# Fitting a nanobody to a carboxymuconolactone decarboxylase-like protein

How can one binding surface satisfy charged side chains, oily side chains and exposed backbone all at once? That is the problem at this site on a carboxymuconolactone decarboxylase-like domain-containing protein from Pseudomonadota. Polar groups need partners to replace the water they lose, while nonpolar groups need a close fit.

The target sequence: MNSGEQTRREVMGDAFVDKAMNQSNLFTEDMQSYINEHCWGSVWQSNAINRKTRSLLTLSCLVALKAPEELKGHIRGAINNGCTLIEIKEALLHTGVYCGAPALQQAFRAANEVLTEMDLIPKDMTNHDSP

The starting nanobody: EVQLLESGGGLVQPGGSLRLSCAASGRTSGILFMAWFRQAPGKERELVSEIAADGGTGYADSVKGRFTISRDNSKNTLYLQMNSLKPEDTAVYYCNAYVKGSSDGYSYWGQGTLVTVSS

Folding the sequences together gives this model.
């Protein structure tokens, strides 16, 4: 395992990386190598700013790019790097000022979905599924 | 696995103070952050305050300046000092810990402690 893949696993989690690598094929394998080498094996190796800060910067970029699937992965990564719920909320709100309401709404829908899956936005504890 | 036990809830007059405690036990070494949530009757559970492993804290706007979160790592205990309490602070308060695993992390919840603020 190269240092890029190791760092990717530390930030994004083994399940995330296993899914990405196991779904790779002859068409996509060079993309996975590119990501592992030039992202995770490059700027993510530097400790000039900590991984928490790098995660928040990454979220901001993904809001601006309107990339909700990648944003979902990096919300999970941000939590794993020690970002908290309020820090993530504030980073998304801040970015939304510069990216506009549609990008902000998309980002919050994606974040709400993944944070609910992580049991960090508690589901309604009342029996709202009854008639 | 992590177990969380809240204590310190009760009945208090408006303007009063309470201090909540949450004792964490089990495999506590991987806790990435801890938080207090609350759920008022008929409402959704909401985040009140959080503290990260690096000591960074955050507060909901409705409690900022009145509540202080802290953590004693030697006792694995989370605290919430609640001052200037208002009737709208009435809720069941839940302790939460998010713990890093080898793959995904896990969210753990306590049973809750009731805080009632009434004249």
């Amino acid at each position: 395992m190269n240092s890029g893949e190791q760092t990717r696993r530390e930030v994004m989690g083994d399940a995330f990386v296993d899914k990405a690598m196991n779904q790779s094929n002859l068409f996509t394998e060079d993309m996975q190598s590119y990501i592992n080498e030039h992202c995770w094996g490059s700027v993510w190796q530097s400790n000039a700013i900590n991984r928490k800060t790098r995660s928040l910067l990454t979220l901001s970029c993904l809001v601006a790019l309107k990339a909700p699937e990648e944003l979902k992965g990096h919300i999970r990564g941000a939590i794993n790097n020690g970002c908290t719920l309020i820090e993530i909320k504030e980073a998304l709100l801040h970015t939304g000022v510069y990216c506009g309401a549609p990008a902000l709404q998309q980002a919050f829908r994606a974040a709400n979905e993944v944070l609910t899956e992580m049991d960090l936005i508690p589901k309604d504890m009342t029996n709202h599924d009854s008639p | 696995e992590v177990q969380l036990l809240e204590s310190g809830g009760g009945l208090v007059q408006p303007g009063g103070s309470l201090r909540l405690s949450c004792a964490a036990s089990g495999r506590t070494s991987g806790i990435l952050f801890m938080a207090w949530f609350r759920q008022a009757p008929g409402k959704e559970r909401e985040l009140v305050s959080e503290i990260a492993a690096d000591g960074g804290t955050g507060y909901a706007d409705s409690v900022k300046g009145r509540f202080t979160i802290s953590r004693d790592n030697s006792k694995n205990t989370l605290y919430l000092q609640m001052n200037s309490l208002k009737p709208e602070d009435t809720a069941v308060y839940y302790c939460n810990a998010y713990v890093k695993g080898s793959s995904d992390g896990y969210s753990y919840w306590g049973q809750g402690t009731l805080v009632t603020v009434s004249s």

All structures and outcomes here are computed predictions, plausible but untested by experiment. Residues are numbered sequentially along each chain, without an antibody numbering scheme. Each step mutates the binder and is compared with the baseline, the best design so far.

## Leu32Pro

Might Leu32Pro make this a weaker binder? Yes, it is predicted to be weaker. In CDR1, leucine rests against the target's Asn80, whereas proline only grazes Ile79, Asn80 and Gly82. The shorter, rigid ring probably fits less well, despite new Asn80 contacts from CDR3.

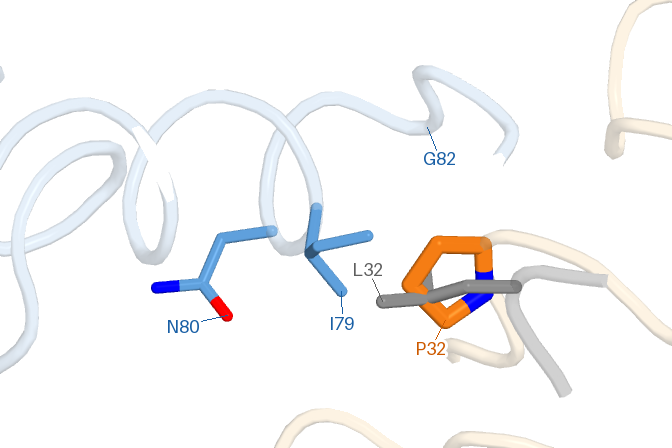
Leu32Pro beside the target's Ile79, Asn80 and Gly82, with the old side chain gray, the new one orange and target residues blue. Only one of the repeated predictions is pictured each time, with dashes for its possible hydrogen bonds; a bond that most other predictions lack is treated as absent in the text.

## Asp54Arg and Asp104Asn

Are Asp54Arg and Asp104Asn together favourable or unfavourable for binding? Strongly unfavourable, by prediction. Asp54 in CDR2 and Asp104 in CDR3 form salt bridges with the target's Lys52 and Arg76, respectively. With one charge reversed and the other removed, the model cannot place the binder reliably. Either loss could be responsible.

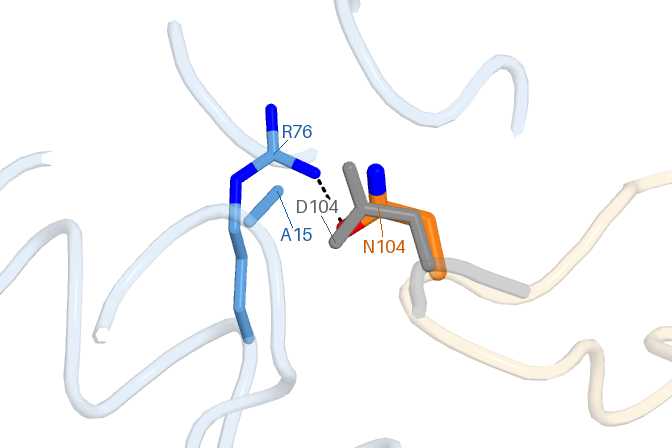
Asp104Asn near the target's Ala15 and Arg76.

## Lys100Leu

Does Lys100Leu make a better binder? No, it is expected to make a much worse one. This CDR3 lysine only brushes the target's Glu10 and Asn80, yet leucine leaves no dependable binding arrangement. Such light contacts do not explain the drop.

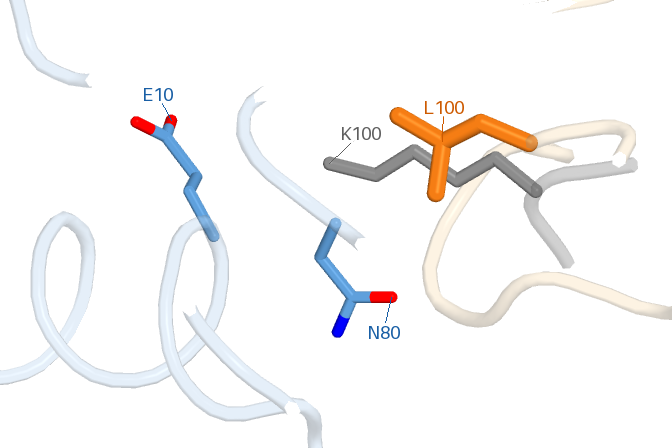
Lys100Leu near the target's Glu10 and Asn80.

## Ser107Val

Could Ser107Val weaken binding? It is predicted to strengthen it, and joins the baseline. The CDR3 serine hydrogen-bonds to the backbone of the target's Asp119; valine instead lies against Leu120, a plausible hydrophobic match. The binder's Tyr98 and Lys100 also gain hydrogen bonds to the target's Asn80.

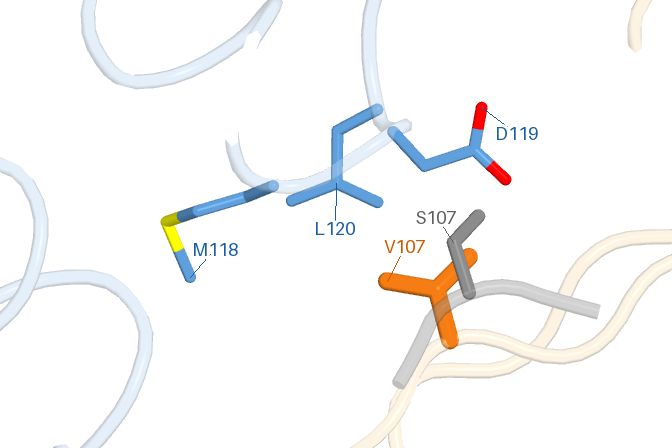
Ser107Val beside the target's Met118, Asp119 and Leu120.

## Glu50Thr and Gly105Asn

Do Glu50Thr and Gly105Asn help or hurt? They hurt the predicted binding badly, leaving no trustworthy placement. Glu50 in CDR2 hydrogen-bonds to the target's Thr84 and the backbone of Leu85 and Ile86, which threonine is probably too short to reach. Asparagine might also crowd CDR3, where Gly105 skims the target's Asn80. The two effects cannot be separated.

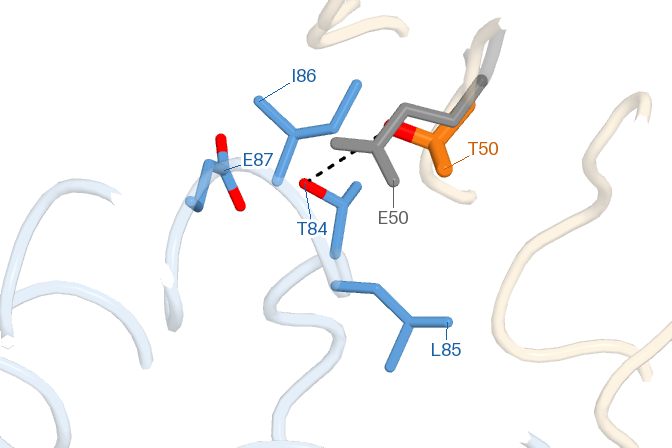
Glu50Thr beside the target's Thr84, Leu85, Ile86 and Glu87.

## Ser103Asn

Does Ser103Asn improve the binder? Yes, the modelled gain is large, and the mutation is kept. Serine makes only glancing contacts from CDR3. Asparagine settles against the target's Arg9, Glu10 and Asp14, hydrogen-bonding to Asp14 and, through its own backbone, to Asn80. Its longer, polar side chain seems to suit this charged patch, and the binder's Asp104 and Gly105 gain hydrogen bonds too.

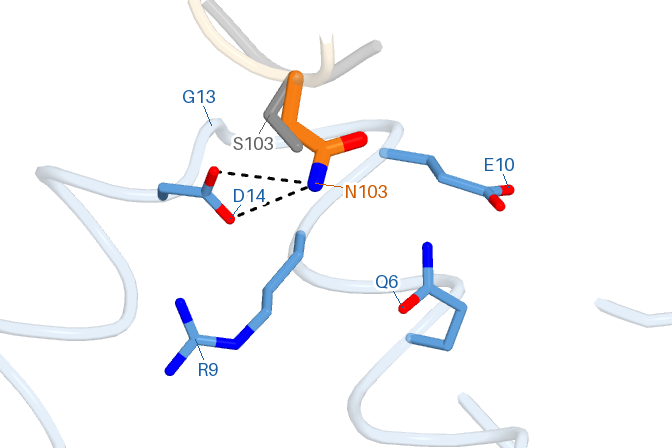
Ser103Asn among the target's Gln6, Arg9, Glu10, Gly13 and Asp14.

## Phe33Tyr and Asn103Met

Would Phe33Tyr with Asn103Met give a weaker binder? Yes, far weaker in the prediction, with no convincing bound position. Phe33 in CDR1 nestles against the target's Ile79, Cys83, Thr84 and Leu120. Tyrosine brings a hydroxyl to this largely nonpolar spot, while methionine lacks the amide that suits Asp14. Both may contribute.

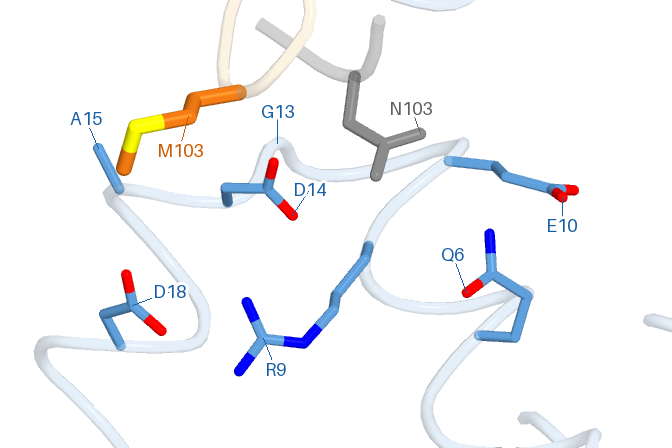
Asn103Met, overlaid on the earlier design's pose, near the target's Arg9, Glu10, Asp14 and neighbours.

## Asn103Val

Is Asn103Val favourable or unfavourable? The computed effect is very unfavourable. Valine touches the target's Gly13 and Asp14 but gives up the contacts with Arg9 and Glu10 and the hydrogen bonds to Asp14 and Asn80. A branched, nonpolar side chain appears ill suited here.

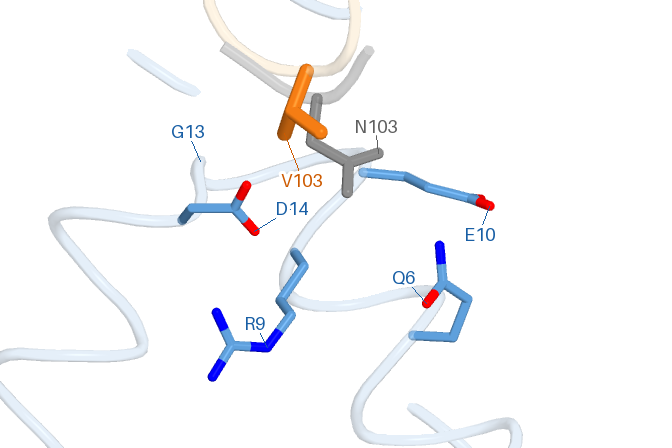
Asn103Val among the target's Gln6, Arg9, Glu10, Gly13 and Asp14.

## Ala52Asp and Asp104Leu

Do Ala52Asp and Asp104Leu make a better binder? No, a far worse one is predicted. In CDR2, Asp52 forms a salt bridge with the target's Lys52, which alanine hardly reaches, but the binder's Asp54 loses its own. Asp52 also sits near the like-charged target Glu87. Meanwhile, Leu104 only grazes the target's Gly13, losing aspartate's hydrogen bonds to the Asp14 and Ala15 backbone. Either mutation could be costly.

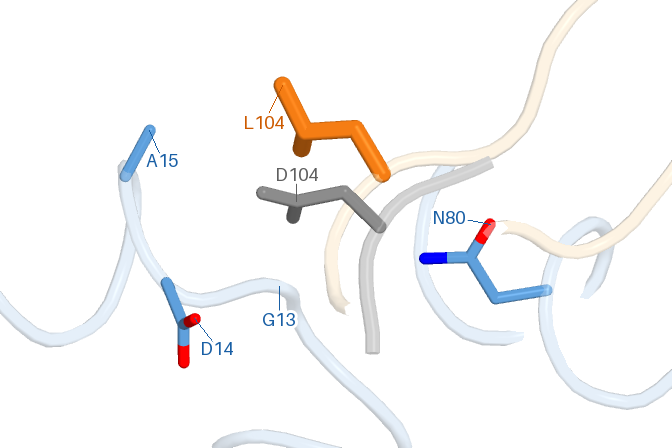
Asp104Leu near the target's Gly13, Asp14, Ala15 and Asn80.

## Phe33Tyr

Might Phe33Tyr alone weaken binding? Yes, the model predicts so. Tyrosine stays against the target's Ile79 and Thr84 but loses Cys83 and Leu120. Its hydroxyl probably keeps the ring from seating as phenylalanine does.

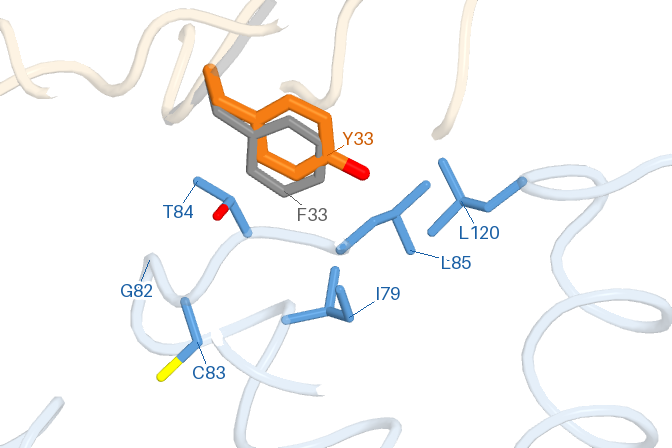
Phe33Tyr beside the target's Ile79, Gly82, Cys83, Thr84, Leu85 and Leu120.

## Phe33Tyr and Val107Ala

Is Phe33Tyr with Val107Ala good or bad for binding? Bad, according to the prediction. Of the ring's target partners, only Thr84 remains, while alanine keeps the Leu120 contact and adds Asp119. Tyrosine is a setback by itself, so alanine's share is unclear.

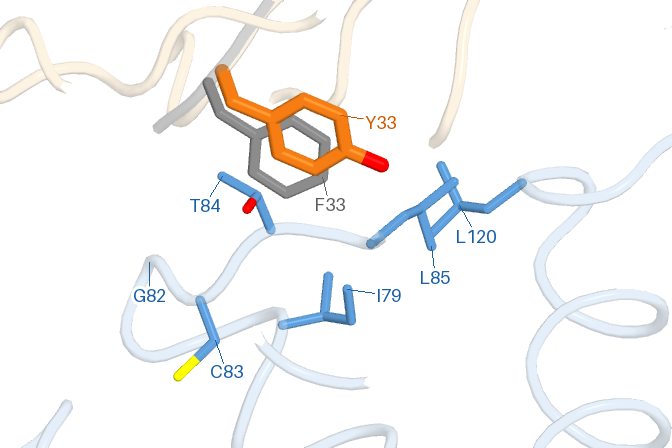
Phe33Tyr in the double mutant, near the target's Ile79, Cys83, Thr84, Leu120 and neighbours.

## Asn103Ser and Val107Asn

Does the binder improve with Asn103Ser and Val107Asn? No, it is expected to be much worse. It shifts on the target, with Ser103 hydrogen-bonding to the backbone of Asp14 and Ala15, and Asn107 to that of Met118 and Asp119. These bonds apparently cannot replace the close fit of Asn103 against the charged patch and Val107 against Leu120.

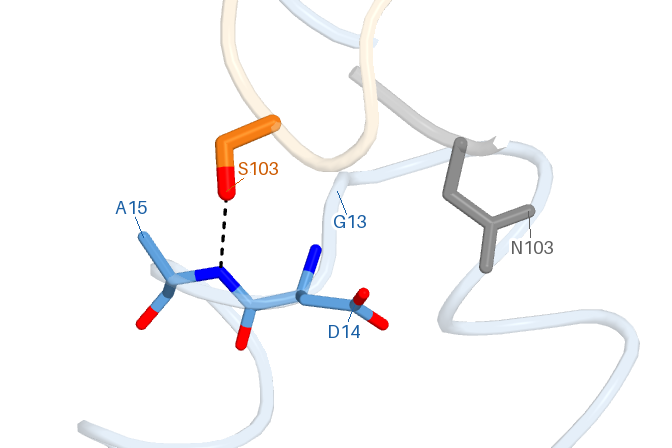
Asn103Ser near the target's Gly13, Asp14 and Ala15, with the old binder overlaid on the new pose.

## Asp104Phe

Could Asp104Phe make this a weaker binder? Yes, predicted binding falls sharply, and no reliable complex emerges. Although close to the target's like-charged Asp14, aspartate hydrogen-bonds to the backbone there and at Ala15. A phenyl ring cannot do so and may be too bulky.

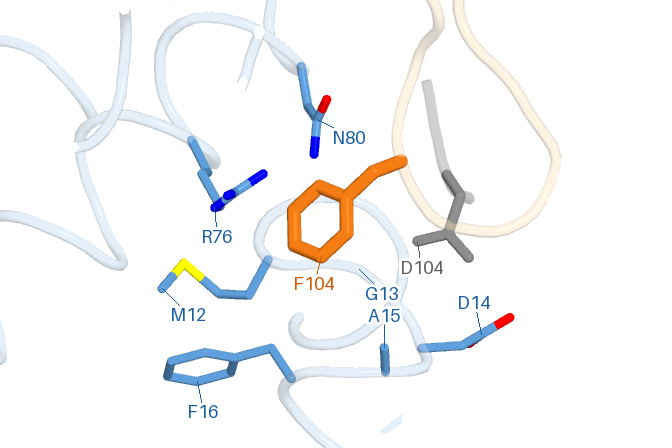
Asp104Phe near the target's Gly13, Asp14, Ala15, Arg76, Asn80 and neighbours.

## Gly56Tyr and Tyr59Ala

Are Gly56Tyr and Tyr59Ala favourable or unfavourable? Favourable in the model, and both CDR2 mutations enter the baseline. Glycine has no lasting target contact, whereas Tyr56 leans against the target's Thr84 and Glu87. Position 59 only skims the target's Ile86 with either side chain. The new aromatic contact may explain the gain, but neither mutation is tested alone.

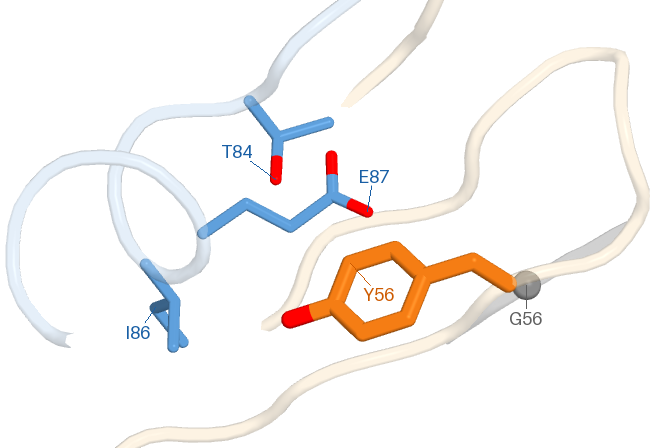
Gly56Tyr beside the target's Thr84, Ile86 and Glu87.

## Tyr56Arg

Does Tyr56Arg make a better binder? No, the prediction is much worse. Arginine trades tyrosine's contacts for a salt bridge with the target's Glu87 and a hydrogen bond to the Gly82 backbone, but presses against the positive Lys52. The binder's Leu32 and Phe33 lose contacts too. Repulsion and a looser CDR1 probably outweigh the new bonds.

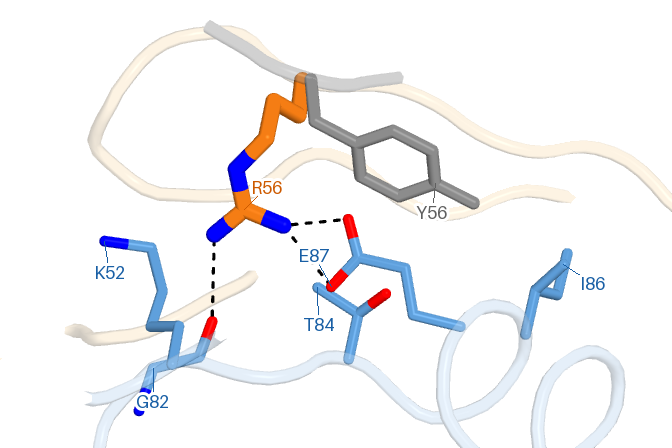
Tyr56Arg among the target's Lys52, Gly82, Thr84, Ile86 and Glu87.

## What does this target want?

The best design carries Ser107Val, Ser103Asn, Gly56Tyr and Tyr59Ala. It is predicted to bind far better than the start, with a confidently modelled interface.

Its sequence: EVQLLESGGGLVQPGGSLRLSCAASGRTSGILFMAWFRQAPGKERELVSEIAADGYTGAADSVKGRFTISRDNSKNTLYLQMNSLKPEDTAVYYCNAYVKGSNDGYVYWGQGTLVTVSS

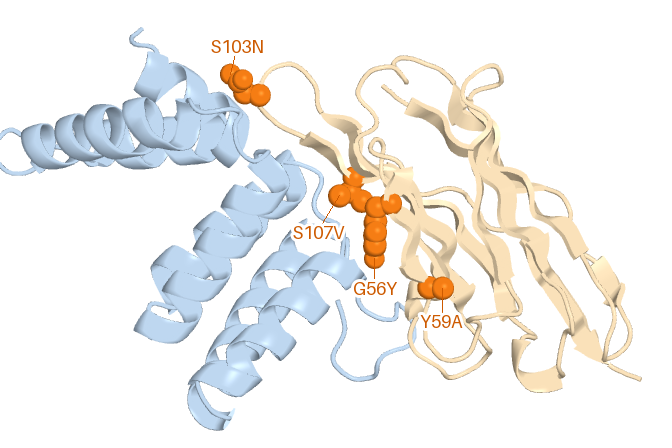
The final complex, with the target pale blue, the binder pale orange and side chains that differ from the start as orange spheres.

The predictions favour nonpolar side chains around the target's Ile79 to Ile86 stretch and Leu120: Leu32, Phe33 and Val107, supported by the untested framework residues Phe37 and Leu47. Tyr56 adds an aromatic face against the target's Thr84 and Glu87, and Tyr98 and Trp109 cover the region around its Met118 and Asp119.

Elsewhere they favour well-placed polar groups: Asn103 and Asp104 around the target's Asp14, Lys100 near Glu10 and Asn80, and probably Glu50 at Thr84 and Asp54 opposite Lys52. They disfavour proline at binder position 32, a hydroxyl on the ring at 33, arginine at 56, and hydrophobic replacements at 100, 103 and 104. A new salt bridge or hydrogen bond is no assurance of better predicted binding when it disturbs the surrounding fit.